The binder covered a surface of the target, a DUF5666 domain-containing protein from Flavobacteriales, made up of several β-strands and the neighbouring loops, two of which carry cysteines. The binder was a 113-residue nanobody (VHH). Every structure and binding outcome described here came from computation, and none from experiment.

Target sequence: MKYLFLLITLCCFGIGQSQESNIYSKFKTGKFSYEGNSGKVEIIRTEKKNIEIFNNGKSKLINEIKWINDSTYILTHKKSINASGCLDKGDWVKSTIIKVDGNSYTIKAISNKCGEGQTVIHKTE

Starting nanobody sequence: QVQLQESGGGLVQAGGSLRLSCAASGNIISRSSMGWYRQAPGKEREFVAAILRDGETRYADSVKGRFTISRDNAKNTVYLQMNSLKPEDTAVYYCASAFYNYWGQGTQVTVSS

Residues are numbered sequentially along each chain, not by an antibody scheme. In the starting model, the nanobody's CDR3 lay against the target's strands, CDR2 met the loops around target Cys86 and Lys113, and framework residues reached target Asn37, Asn56 and Ser84. All mutations were made in the nanobody. Each variant was built from and compared with the reference, the best design up to that point.

Our model estimated that Phe99 to Val together with Asn101 to Ser, both in CDR3, diminished binding. Phe99 had rested on target Val93, Ala109, Ser111 and the stretch from Cys114 to Gly117, while Asn101 had hydrogen-bonded to the backbone of target Glu35. Shorter side chains may have fallen short of these partners, but the variant could not be placed reliably and neither mutation could be singled out.

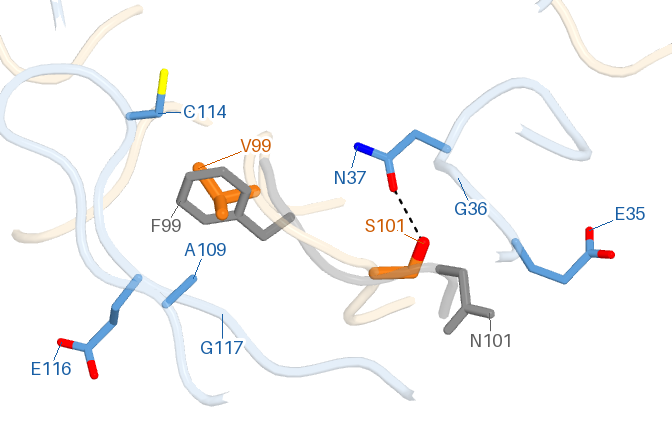
Phe99 to Val and Asn101 to Ser near target Glu35, Ala109 and Cys114, with old side chains in gray, new ones in orange and target residues in blue. Each close-up shows one of several predicted models, with close polar atoms joined by dashes; the description keeps to bonds found in a majority of the models.

Tyr100 to Trp, also in CDR3, was predicted to make the nanobody bind worse. The tyrosine had lain against target Gly117, and no dependable complex emerged with tryptophan. The larger indole may have been hard to accommodate against the strand.

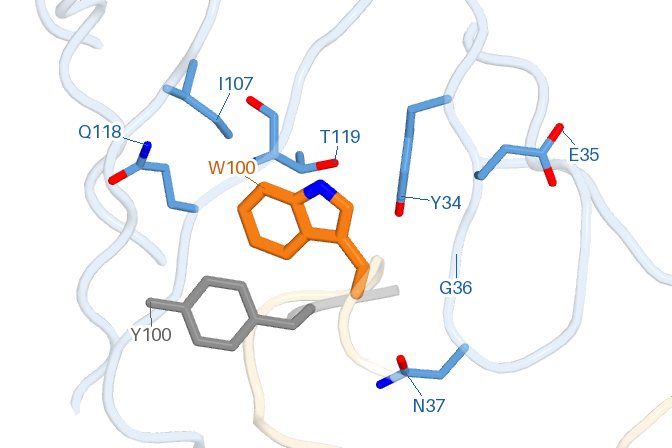
Tyr100 to Trp, laid onto the earlier design's pose, near target Tyr34, Ile107 and Thr119.

For the Phe99 to Glu variant, we expected weaker binding than the reference's. Its position on the target was uncertain. A carboxylate would probably be costly to bury where the ring had covered target Val93 and Ala109, particularly with target Glu116 nearby.

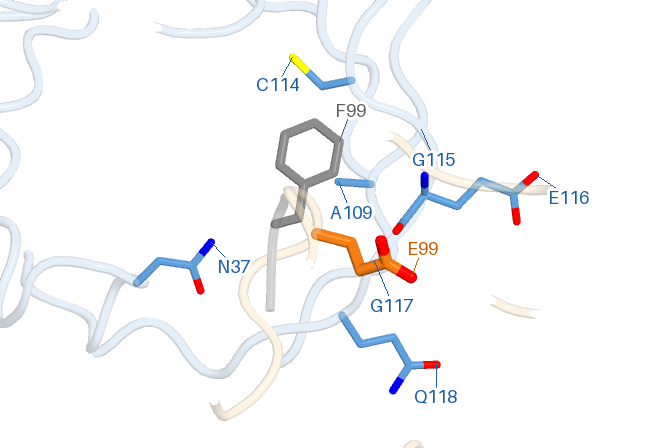
Phe99 to Glu beside target Ala109, Cys114 and Glu116.

The predicted effect of Ser33 to Ala, in CDR1, was neither stronger nor weaker binding. Alanine kept the serine's contact with target Cys114 and formed a main-chain hydrogen bond to it, while nanobody Tyr100 picked up target Tyr34. The hydroxyl thus seemed dispensable, but the mutation was not retained.

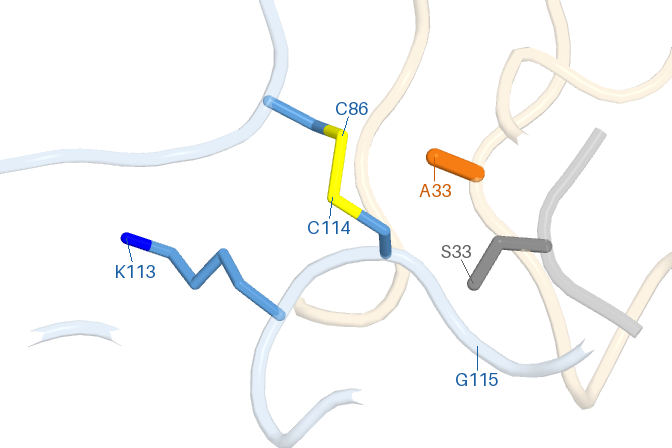
Ser33 to Ala next to target Lys113 and Cys114.

The model estimated that Leu52 to Phe, in CDR2, reduced binding. Leucine had sat against target Cys86, whereas the variant had no well-defined binding mode. Both residues are hydrophobic, so the size or shape of the ring was the more plausible obstacle.

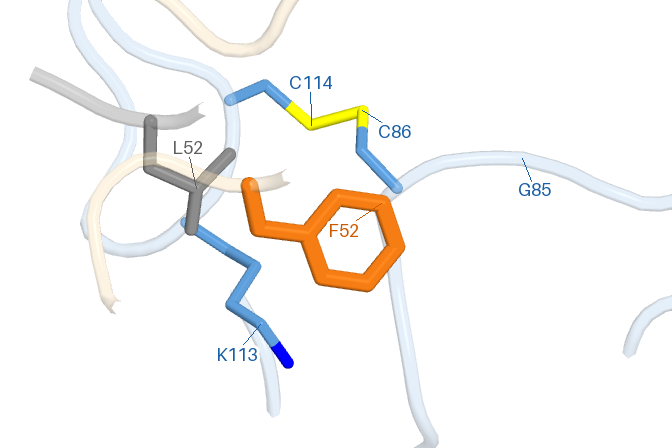
Leu52 to Phe near target Cys86, Lys113 and Cys114.

Phe99 to Gln gave a nanobody predicted to bind the target less well, and the model could not settle on its placement. Glutamine resembles glutamate but is neutral, which suggested that polarity, even without charge, was poorly suited to the patch around target Val93 and Ala109.

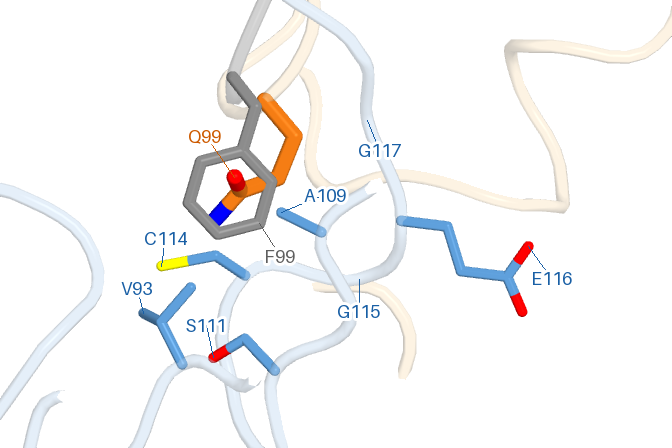
Phe99 to Gln among target Val93, Ala109, Ser111 and Cys114.

With Phe99 to Asn, binding was expected to be weaker than the reference's. This shorter amide also yielded no trustworthy complex, presumably because it could not replace the ring's nonpolar contact with the same patch.

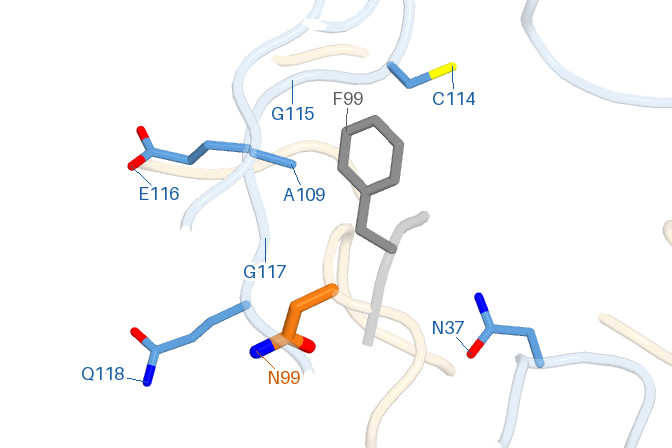
Phe99 to Asn, laid onto the earlier design's pose, near target Ala109, Cys114 and Gly117.

Asn101 to His was predicted to leave binding about the same. Histidine preserved the hydrogen bond to the backbone of target Glu35 and added packing and a hydrogen bond with target Thr119. The contacts did not explain why this brought no benefit, and the reference kept Asn101.

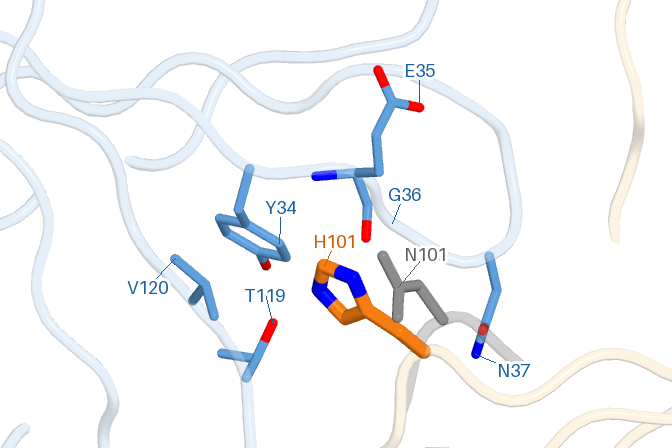
Asn101 to His beside target Glu35 and Thr119.

By the model's estimate, Ser33 to His combined with Arg58 to Gly, in CDR2, diminished binding. Arg58 had packed against target Cys86 and formed a salt bridge with target Asp88, neither of which a glycine could supply, and histidine may have been too bulky beside target Cys114. The complex was poorly defined, and the two effects could not be separated.

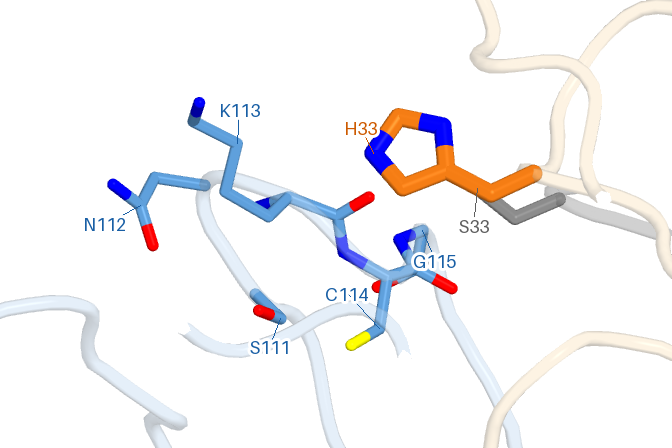
The Ser33 to His mutation of this pair, near target Lys113, Cys114 and Gly115.

Ser33 to Glu was predicted to make the nanobody a poorer binder. No reliable arrangement was found, although target Lys113 offered a positive charge nearby. Since serine and alanine had both been tolerated, the space against target Cys114 appeared to suit a small, uncharged residue.

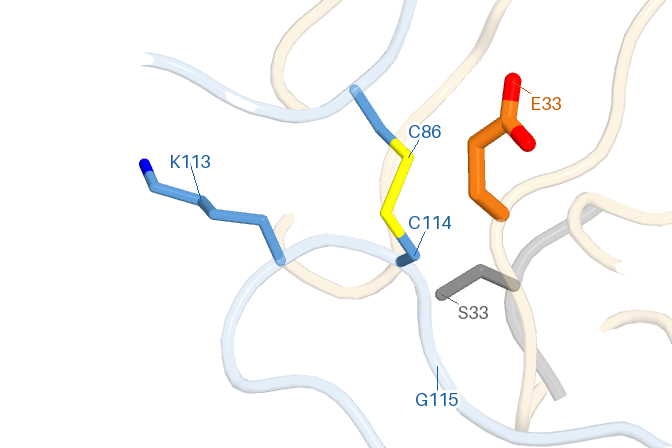
Ser33 to Glu near target Cys86, Lys113 and Cys114.

For the Tyr100 to Leu variant, we expected binding on par with the reference's. Leucine maintained the contact with target Gly117 and added Gln118, while nanobody Arg53 gained target Gly115. The aromatic ring apparently offered little advantage in this arrangement. The reference remained unchanged.

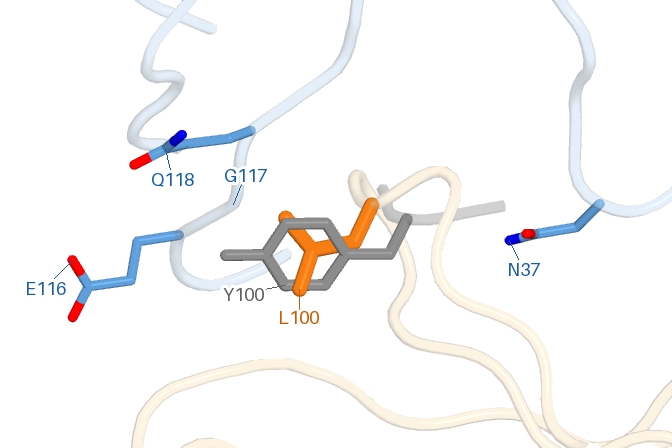
Tyr100 to Leu against target Gly117 and Gln118.

Ser32 to Arg in CDR1, together with Ala98 to Met in CDR3, was predicted to give stronger binding. Ser32 had only grazed target Glu116, and arginine stayed in light contact with target Cys114, Glu116 and Gly117. Ala98 had touched target Cys114 and made a backbone hydrogen bond to target Asn37, whereas methionine lay against target Gly85. Elsewhere, nanobody Arg53 reached target Gly115, and nanobody Tyr100 gained target Tyr34 and Ile107. The benefit may have come from a resettling of the loops, but it could not be assigned to either mutation. Both were carried into the new reference.

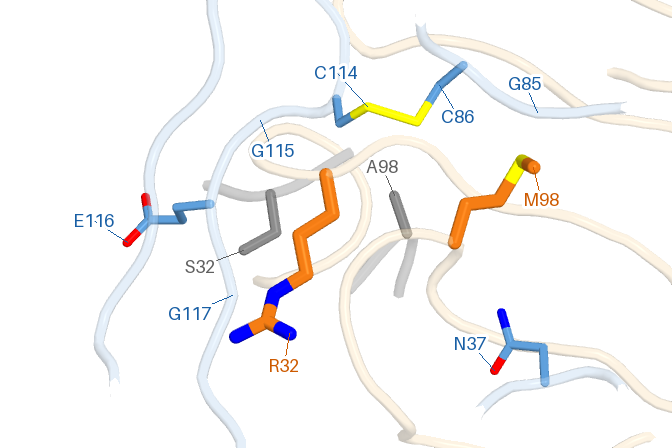
Ser32 to Arg and Ala98 to Met near target Gly85, Cys114 and Glu116.

Our model estimated that Arg31 to His, in CDR1, weakened binding. In the reference, Arg31 held target Glu116 through a salt bridge and a main-chain hydrogen bond. Histidine merely brushed target Gly115 and Glu116, and nanobody Tyr100 lost target Ile107. Being shorter and mostly uncharged, histidine was probably a poor partner for the carboxylate.

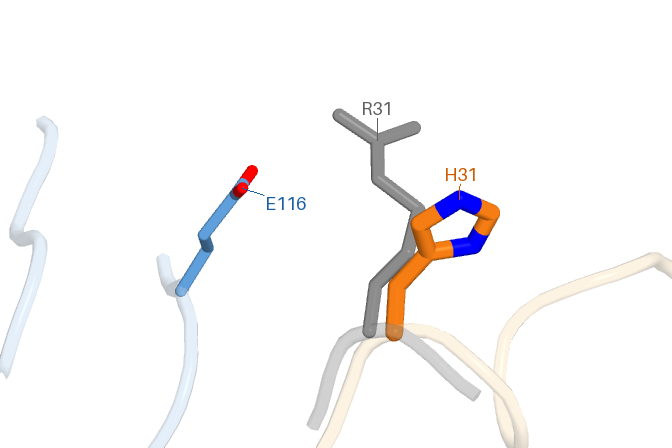
Arg31 to His beside target Glu116.

Tyr100 to Leu, now made in the updated reference, was predicted to make the nanobody bind worse. Here the tyrosine spanned target Tyr34, Ile107, Ala109 and Gly117 to Thr119, of which leucine retained only Tyr34 and Thr119. The previously neutral mutation seemed to have become costly once the ring was more fully engaged.

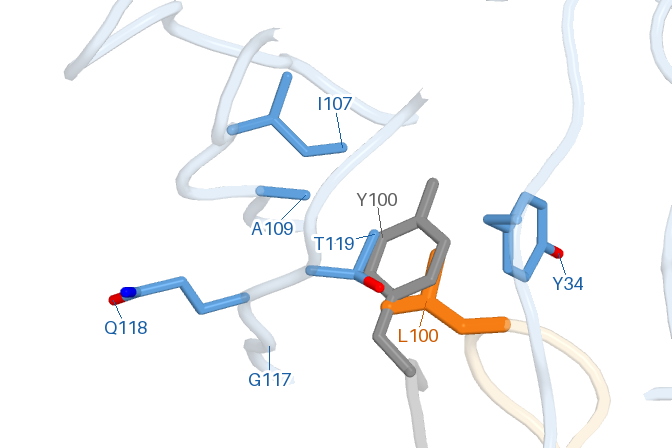
Tyr100 to Leu near target Tyr34, Ile107, Ala109 and Thr119.

For the Arg58 to Thr variant, we predicted weaker binding than the reference's. Arginine had hydrogen-bonded to the backbone of target Gly85, covered Cys86 and paired with Asp88, and the variant could not be positioned with confidence. A short, neutral side chain probably could not reach across this loop, and the arginine's interactions appeared to outweigh any repulsion from nearby target Lys113.

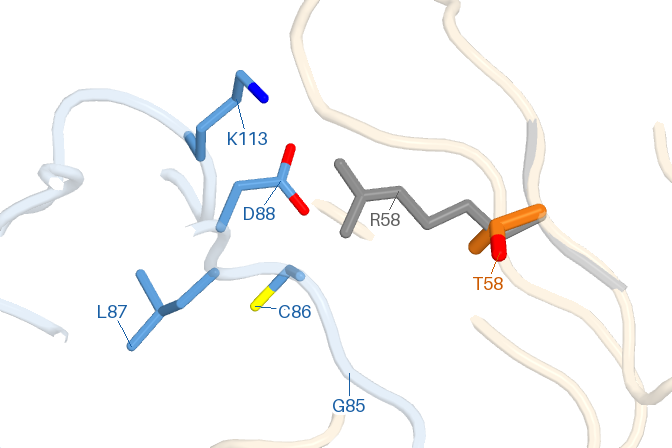
Arg58 to Thr, laid onto the earlier design's pose, near target Gly85, Cys86, Asp88 and Lys113.

The computed effect of Phe99 to Val with Tyr100 to Glu was much weaker binding, and no credible complex was obtained. The two rings had together covered the target's strands from Val93 across Ala109 to Tyr34. A small residue and a charged one would plausibly forfeit much of that packing, although their separate shares were unknown.

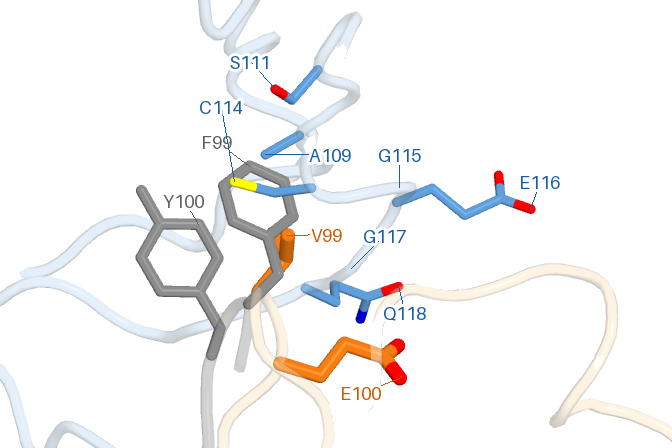
Phe99 to Val and Tyr100 to Glu near target Ala109, Glu116 and Gly117.

The model estimated that Phe99 to Leu boosted binding. Leucine kept the ring's contacts with target Val93, Ala109, Ile110, Cys114, Glu116 and Gly117, giving up Ser111 and Gly115. The site therefore seemed to need a sizeable hydrophobic group, but not an aromatic one. A better fit of the flexible side chain was possible, though the contacts alone did not account for the gain. This variant became the reference.

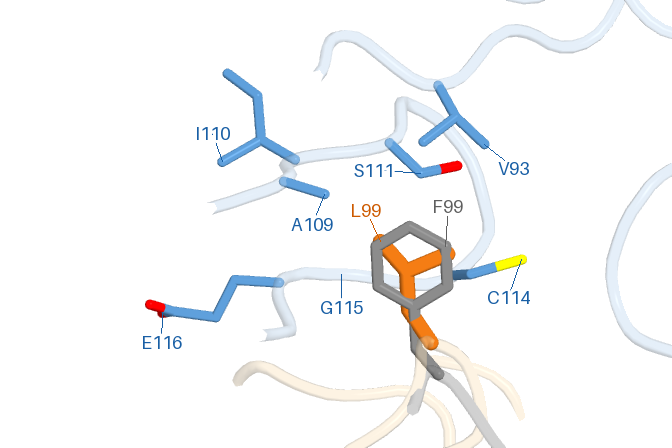
Phe99 to Leu among target Val93, Ala109, Ile110 and Cys114.

Arg53 to Ile, in CDR2, was predicted to make the nanobody bind better. Arginine had hydrogen-bonded to the backbone of target Asn112, while isoleucine packed against target Lys113 and Gly115. Nonpolar contact with this loop, and the removal of a positive charge near the lysine, may have more than repaid the lost bond. The mutation was retained.

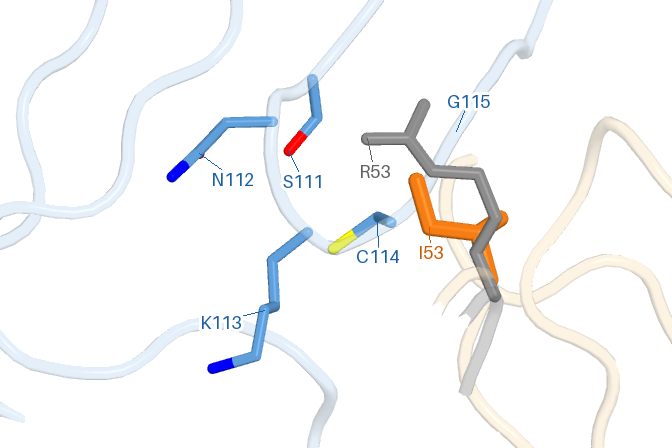
Arg53 to Ile near target Asn112, Lys113 and Gly115.

The best design overall carried Ser32 to Arg, Arg53 to Ile, Ala98 to Met and Phe99 to Leu. It was predicted to bind far better than the starting nanobody, and its interface was modelled with confidence.

Final nanobody sequence: QVQLQESGGGLVQAGGSLRLSCAASGNIISRRSMGWYRQAPGKEREFVAAILIDGETRYADSVKGRFTISRDNAKNTVYLQMNSLKPEDTAVYYCASMLYNYWGQGTQVTVSS

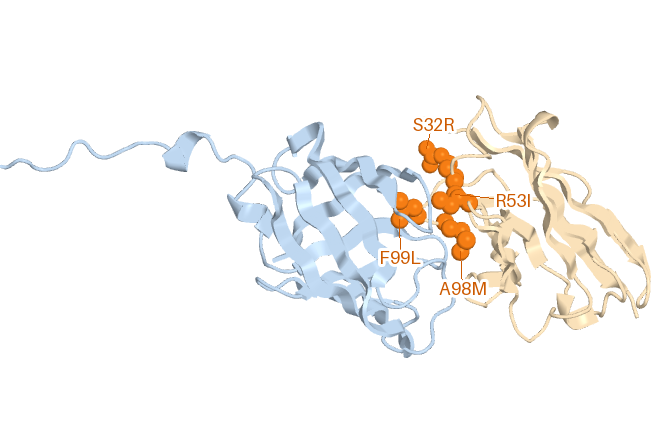
The whole final complex, with the target in pale blue, the nanobody in pale orange and the side chains that differ from the start as orange spheres.

Taken together, the predictions favored a hydrophobic CDR3 centre on the target's strands. Leucine was preferred at nanobody position 99, over target Val93 and Ala109, and tyrosine at 100, across target Tyr34, Ile107 and Thr119. Nanobody position 101 accepted asparagine or histidine, both of which bonded to the backbone of target Glu35. Against the cysteine-bearing target loops, the models favored a small residue at nanobody position 33, leucine at 52 and isoleucine at 53. Arg32 and Met98 were supported only as a pair, and in the final model they met the target's Glu116 and its Gly85 and Cys86, respectively.

Around this centre, the predictions favored keeping nanobody Arg31 and Arg58 to pair with target Glu116 and Asp88. The salt bridge from nanobody Glu56 to target Lys113 and the framework contacts persisted but were not tested. The changes to avoid, by these predictions, were polar or charged residues at 99, glutamate at 33, phenylalanine at 52, tryptophan at 100, a smaller residue in place of a well-seated Tyr100, and the loss of either salt-bridging arginine.